# Side chains at the interface of a minibinder and a salmonid RGS protein

Let's begin with a phenylalanine. It sits in a loop of our target, an RGS domain-containing protein from Salmonidae, where its aromatic ring stands out among acidic neighbors.

Here is the target: MDICCETASEDLDKTKRLLHKPWKSRFHNFLNSPSPHSRKKLHRQSVNEAKQWGQSLEKVLNHKCGQVAFRVFLKSEFCEENLEFWLACEEFKSITSPEKLAWKATSIYEEFIQSDSPMEVNVDYHTRDTIAQSLHKPTPSCFDVAQRKVCSLMENDAYPRFIQSDYYKDLCAGGRGLGKHKVT

And here is our starting minibinder, 91 residues long: SSPEEREALKVYLRPRLDYLAGIHRQLEDEIEESGDVSEEAEKNKKEIVYLARKVKLYKYKVQDGELGGLKEKVVELDERTKKLEKAVRSN

Predicted starting complex, target first:
Amino acid sequence: MDICCETASEDLDKTKRLLHKPWKSRFHNFLNSPSPHSRKKLHRQSVNEAKQWGQSLEKVLNHKCGQVAFRVFLKSEFCEENLEFWLACEEFKSITSPEKLAWKATSIYEEFIQSDSPMEVNVDYHTRDTIAQSLHKPTPSCFDVAQRKVCSLMENDAYPRFIQSDYYKDLCAGGRGLGKHKVT
Amino acid sequence: SSPEEREALKVYLRPRLDYLAGIHRQLEDEIEESGDVSEEAEKNKKEIVYLARKVKLYKYKVQDGELGGLKEKVVELDERTKKLEKAVRSN
Repeated sequence: MDICCETASEDLDKTKRLLHKPWKSRFHNFLNSPSPHSRKKLHRQSVNEAKQWGQSLEKVLNHKCGQVAFRVFLKSEFCEENLEFWLACEEFKSITSPEKLAWKATSIYEEFIQSDSPMEVNVDYHTRDTIAQSLHKPTPSCFDVAQRKVCSLMENDAYPRFIQSDYYKDLCAGGRGLGKHKVT
Repeated sequence: SSPEEREALKVYLRPRLDYLAGIHRQLEDEIEESGDVSEEAEKNKKEIVYLARKVKLYKYKVQDGELGGLKEKVVELDERTKKLEKAVRSN
């Protein structure tokens, strides 16, 4: 059952709006609202999962709730295209129909690779040109180099900032004021 | 181009891109706080997101030293940002 991801998605949509305001105001409705989706169920499990995301970008990318949380952060910093491209490439590799592969390859190119495209990712001219030449008969691997470069970009830039953000720290604390450790 | 010319271009472009990023965040906040849900407001929001993504992309290109044609692209970005400021703030 994918309850954690559905609950996280709803909370993250509200959190996305809140990330553009003072942080205390941004979390007011989220922190003070009783949420039936997060009641007694998997609250502790989702906090434990959030802590695992701090171990590596791989942990984030291999978990649906991690992807949702990271997307919210990336949107707030205007660089969500890197994650969306990475995910599109993962889906692309699973396509077995040559006809669907060709259509999807063109779609990915036009959205993420073509110069001045809506969600253009940072790849060099040679990588871009090689992909362009492959479009009429793509292989499942035609985006692998670009995907690796974009993953490295996230790992060296946005991911460290995500882990250091108040947003991530609040996810690890369960989205509430932290009272877990009594100082005595 | 020489290493000195490339570094001078980076020094020129970085503060320009930082300035534009600041403007885009301000415009996004202005539309959100206005409560305007018109088609024009939605069009302006999409343009802000597009321009803000280009700023991040161009910052990466500056960091990577991939400066070919970048000055012209930043000039275009600045012009589009000024047009967007006028559209958002003209009422």

Every structure and every verdict on binding here is predicted, and none is measured.

At the start, the binder's second helix supplies most of the contacts, facing the target's Phe78 loop and a second loop around Asn122. All mutations are in the binder, and we compare each variant with the template, the best design so far.

## Tyrosine in place of Ala52, glutamine in place of Tyr60

Our first variant, with Tyr52 and Gln60, scores below the template. Position 52 rests against the target's Phe78 either way. Tyr60, however, lies against target residues Asn122, Leu153 and Asp157 and hydrogen-bonds to the aspartate, while glutamine keeps only the Asn122 contact. That may explain the loss, though we cannot separate the mutations.

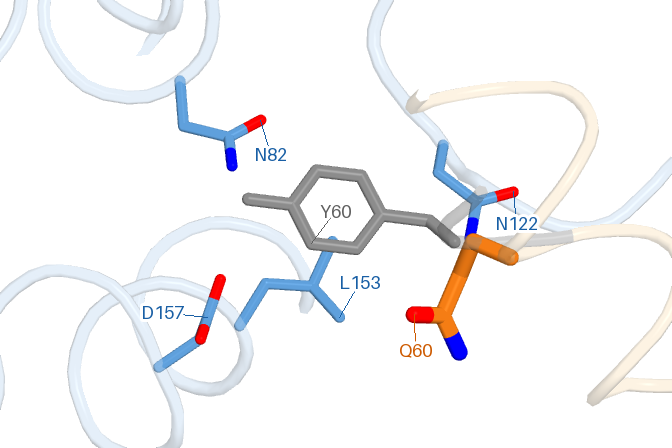
Glutamine (orange) in place of Tyr60 (gray), with target residues Asn82, Asn122, Leu153 and Asp157 in blue. These views use one predicted model apiece and draw its polar contacts as dashes; the discussion ignores those that don't recur across predictions.

## Aspartate in place of Glu28, glutamate in place of Tyr50

Asp28 and Glu50 together bring a large predicted loss. The binder shifts, and position 28 trades the target's Phe78 for its His20. Where Tyr50 leans on the target's Pro118, glutamate only grazes it. The binder's Lys54 also loses its bonds to target Glu120 and the Ser117 backbone, so the damage seems to spread beyond the mutated positions.

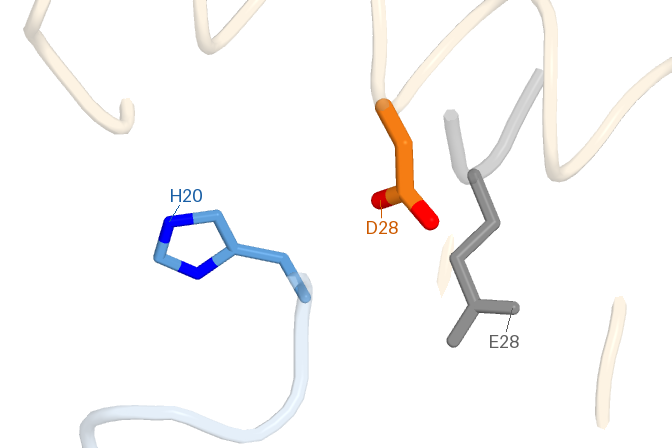
Aspartate in place of Glu28 near target His20, with the old binder laid onto the new pose.

## Glutamine in place of Lys61, tyrosine in place of Asp64

The variant carrying Gln61 and Tyr64 is strongly disfavored by the calculation. In the template, Lys61 sits near the target's Arg128, another positive charge, and Asp64 hydrogen-bonds to the target's Asn122. The variant cannot be placed reliably, so we can only suspect that losing that bond, or adding a bulky ring, outweighs any relief from repulsion.

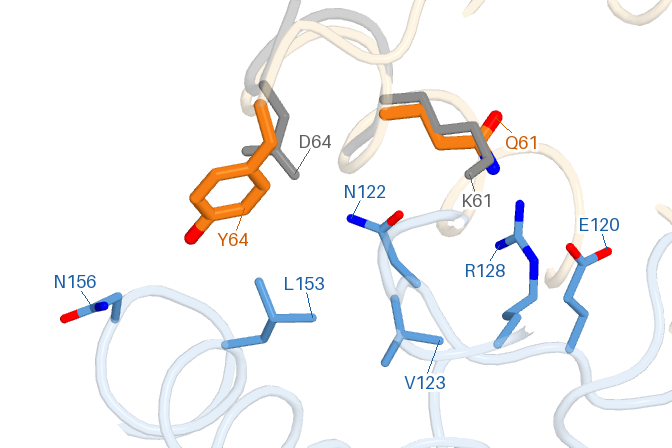
Glutamine in place of Lys61 and tyrosine in place of Asp64, with target residues including Asn122 and Arg128.

## Glutamine in place of Arg14, glutamate in place of Val49

With Gln14 and Glu49, the design outperforms the template in silico. Position 14 has no lasting contact with the target before or after. Neither does Val49, and its replacement merely brushes the target's Phe78. The contacts do not explain this gain, but both mutations join the template.

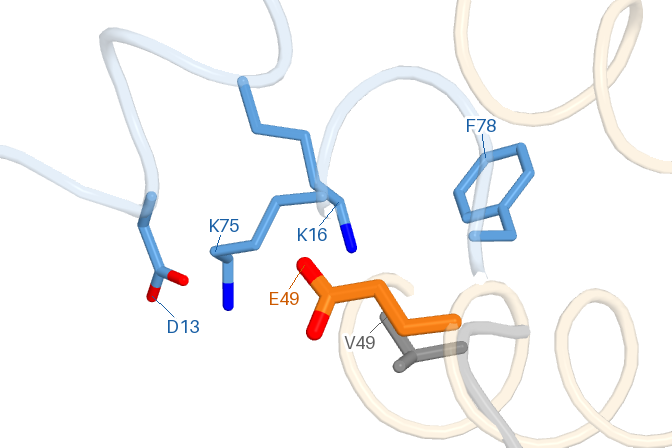
Glutamate in place of Val49, with target residues Asp13, Lys16, Lys75 and Phe78.

## Tyrosine in place of Lys46, aspartate in place of Lys56

Next come Tyr46 and Asp56, which score far below the template. Lys46 has no regular partner on the target, whereas Lys56 rests on the target's Cys79, near its Arg161. An acid might seem suited to that arginine, but aspartate is short and the wider neighborhood is acidic. Without a trustworthy pose for the variant, that explanation remains a guess.

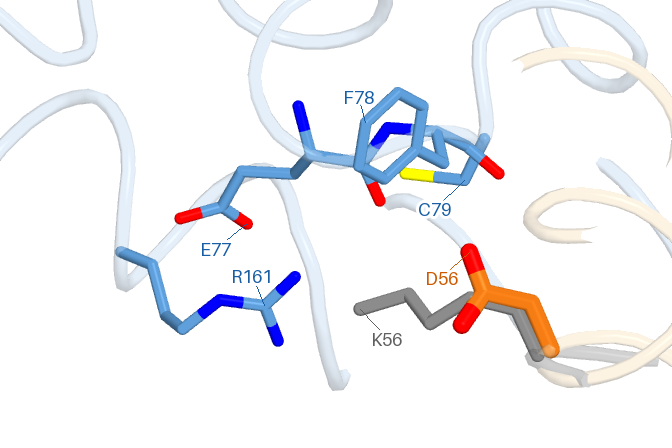
Aspartate in place of Lys56, laid onto the earlier pose, with target residues Glu77, Phe78, Cys79 and Arg161.

## Serine in place of Arg25, arginine in place of Leu57

Pair Ser25 with Arg57, and the predicted loss is large. In the template, Arg25 only skims the target's Ser76 and Phe78, while Leu57 nestles against its Glu120 and Asn122. No dependable pose emerges, perhaps because a long, charged side chain fits poorly where leucine sits.

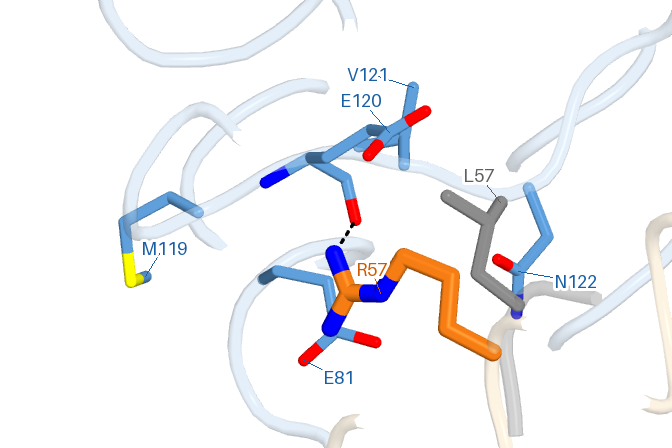
Arginine in place of Leu57, with target residues including Glu120, Val121 and Asn122.

## Tyrosine in place of Ala52, glutamine in place of Tyr60, on the current template

Tyr52 and Gln60 return, now alongside Gln14 and Glu49, and again underperform in silico. Position 52 stays on the target's Phe78, and the binder's His24 and Glu49 now press against that ring too. Those additions apparently cannot make up for position 60 letting go of the target's Leu153 and Asp157.

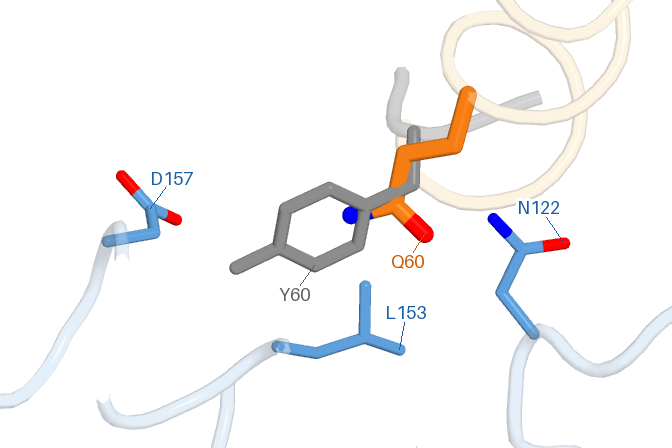
Glutamine in place of Tyr60, with target residues Asn122, Leu153 and Asp157.

## Leucine in place of Arg25, methionine in place of Arg53

The calculation heavily disfavors Leu25 with Met53. Consider how much Arg53 does on the target: it lies against Phe78 and Met119, forms a salt bridge with Glu80 and hydrogen-bonds to the Pro118 backbone. Methionine has neither the charge nor the hydrogen-bond donors, and it hardly reaches Pro118. The pose shifts, and the binder's Tyr60 leaves target Asn122. Position 25 gives up only glancing contacts, so losing Arg53 is the likelier cause.

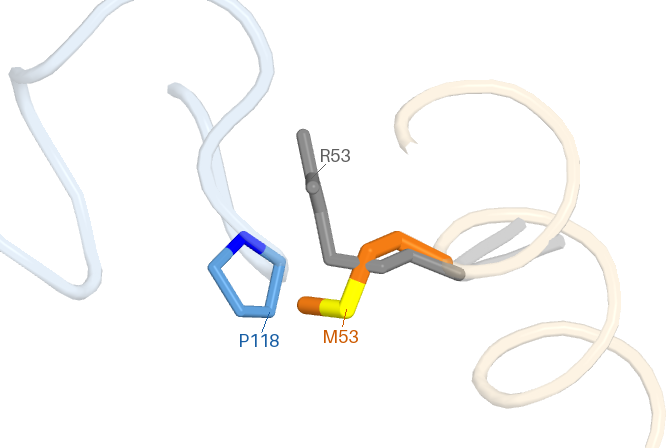
Methionine in place of Arg53 near target Pro118, with the old binder laid onto the new pose.

## Aspartate in place of Glu28, phenylalanine in place of Leu57

Asp28 with Phe57 gives a predicted gain, and both enter the template. The ring keeps leucine's contacts with the target's Glu120 and Asn122 and adds Val121, which may be the advantage. Position 28 leaves the target's Phe78 as the binder's His24 settles against it. Elsewhere, the binder's Lys61 gains a hydrogen bond to Asn122, though its Lys54, Tyr60 and Lys73 each lose an interaction. Since Asp28 is tolerated here, suspicion for the earlier loss falls on its companion, Glu50.

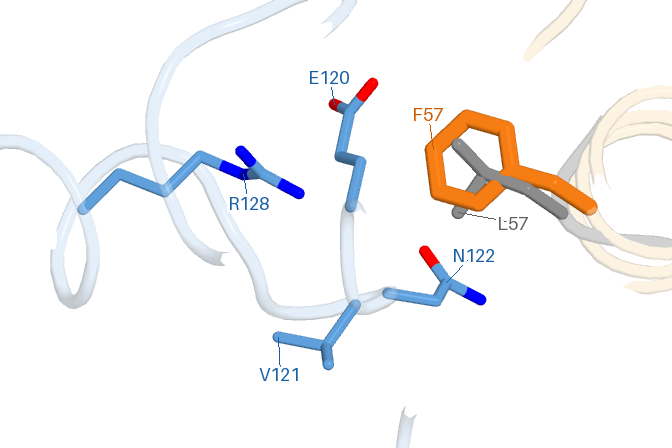
Phenylalanine in place of Leu57, with target residues Glu120, Val121, Asn122 and Arg128.

## Glycine in place of Ala21, glutamine in place of Phe57

This variant, with Gly21 and Gln57, scores far below the template. Position 21 brushes the target's Phe78 in both designs. Glutamine hydrogen-bonds to the target's Glu120 but gives up Val121 and Asn122, and the binder's Lys61 and Asp64 lose their hydrogen bonds to that asparagine. A polar bond seems a poor trade for the ring's broad surface.

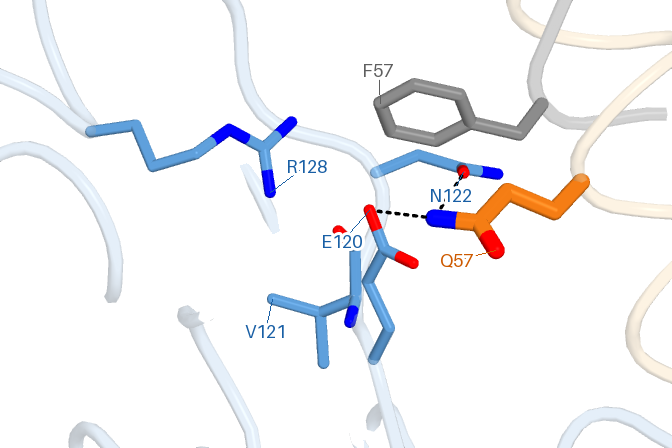
Glutamine in place of Phe57, with target residues Glu120, Val121, Asn122 and Arg128.

## Tyrosine in place of Ala52, histidine in place of Phe57

Combining Tyr52 and His57 makes the design underperform sharply in silico. Position 52 still meets the target's Phe78. Histidine hydrogen-bonds to the target's Glu120 and retains Asn122, but misses Val121. The binder shifts: its Glu66 gains a salt bridge with target Arg128, while its Tyr50 and Arg53 lose their hold on target Pro118. The smaller, more polar ring at 57 could be responsible, as could the bulk at 52.

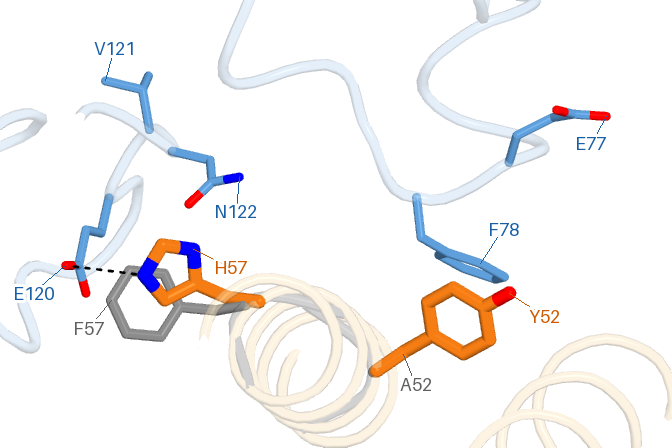
Histidine in place of Phe57 and tyrosine in place of Ala52, near target Phe78, Glu120 and Asn122, with the old binder laid onto the new pose.

## Threonine in place of both Lys56 and Phe57

Threonines at 56 and 57 produce a large predicted loss. Thr56 stays on the target's Cys79, with its hydrogen bond going to the backbone of Phe78 rather than Glu77. Thr57 scarcely reaches the target's Glu81 and Glu120, and the binder's Lys61 loses its bond to target Asn122. Threonine is probably too short here, and its branched shape also suits helices poorly.

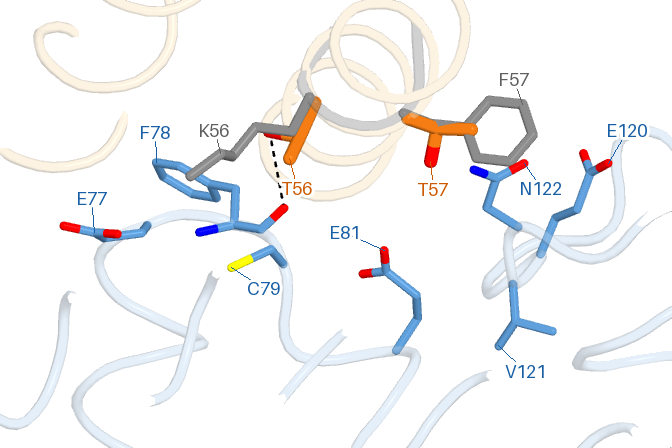
Threonine in place of Lys56 and Phe57, with target residues including Glu77, Phe78, Cys79 and Glu120.

## Glutamate in place of Asp28, arginine in place of Lys56

Glu28 with Arg56 is favored by the calculation, and this variant becomes the template. Neither acid at 28 holds a steady contact here, which points toward the arginine. It keeps lysine's contact with the target's Cys79 and hydrogen bond to the Glu77 backbone, and it adds a salt bridge to Glu77, although it leaves Phe78 and remains near Arg161. The binder's Tyr60 also regains target Asn122 and Leu153, and its Lys61 bonds to the backbone of target Val123.

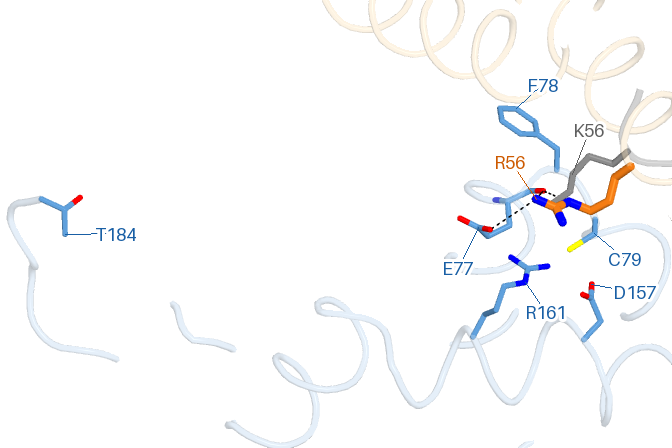
Arginine in place of Lys56, with target residues including Glu77, Cys79 and Arg161.

## Alanine in place of Arg53, arginine in place of Tyr60

With Ala53 and Arg60, the variant scores far below the template. It has no reliable pose, so we reason from what is removed. Alanine cannot reproduce Arg53's salt bridge to the target's Glu80, and arginine may not match tyrosine's fit against the target's Leu153 and Asp157. Either mutation could account for the result.

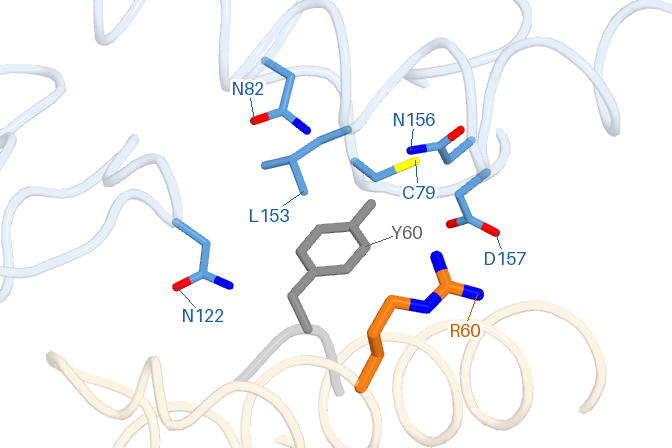
Arginine in place of Tyr60, with target residues including Asn122, Leu153 and Asp157.

## Histidine in place of Lys54, threonine in place of Arg56

A large predicted loss follows from His54 and Thr56. The salt bridges from Lys54 to target Glu120 and from Arg56 to target Glu77 both disappear, leaving faint contacts in a shifted pose. Shorter, largely neutral side chains seem unable to hold these acidic partners.

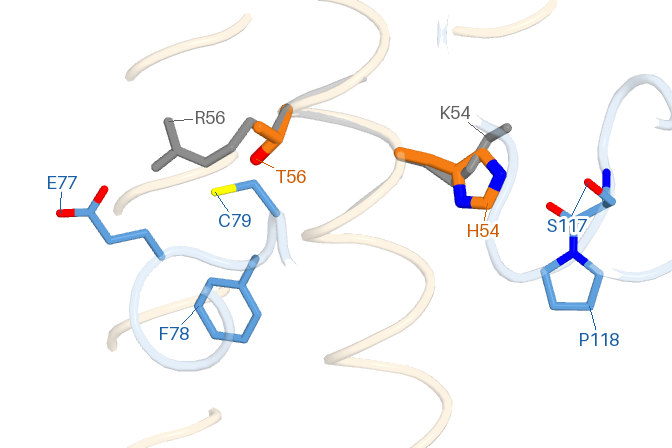
Threonine in place of Arg56 and histidine in place of Lys54, near target Glu77, Phe78 and Pro118, with the old binder laid onto the new pose.

## What this target wants from a binder

The best design overall carries glutamine in place of Arg14, glutamate in place of Val49, arginine in place of Lys56 and phenylalanine in place of Leu57, with position 28 back at glutamate. It scores far above the start, and its interface is predicted with confidence.

Here is its sequence: SSPEEREALKVYLQPRLDYLAGIHRQLEDEIEESGDVSEEAEKNKKEIEYLARKVRFYKYKVQDGELGGLKEKVVELDERTKKLEKAVRSN

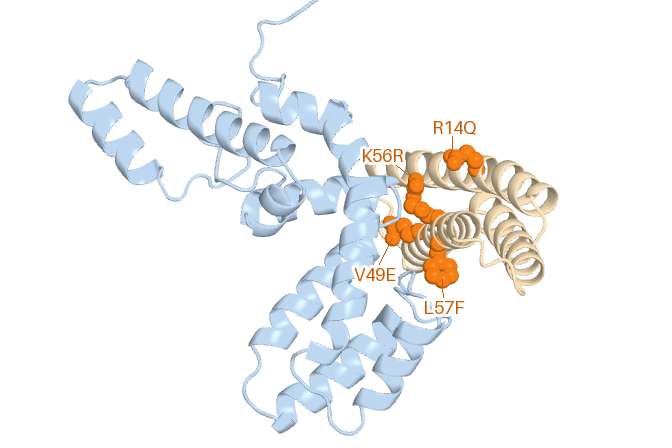
The final complex, with the target pale blue, the binder pale orange and side chains that differ from the start as orange spheres.

Our mutations come in pairs, so individual roles are inferences. Still, the predictions favor an interface carried by the binder's second helix, with long, positive side chains facing the target's acids: Arg53 to Glu80, Lys54 to Glu120 and Arg56 to Glu77.

Beside them, the predictions favor aromatic rings: phenylalanine at 57, across the target's Glu120, Val121 and Asn122, and tyrosine at 60, reaching its Leu153 and hydrogen-bonding to Asp157. The binder's Lys61 and Asp64 give Asn122 polar partners, while its Ala21, His24 and Ala52 cradle the phenylalanine we began with, the target's Phe78.

What should we avoid? The calculation disfavors variants that remove those positive charges, put polar or charged side chains at 57, or replace Tyr60. More tentatively, it also warns against an acid at 50 and a bulky ring at 52 or 64.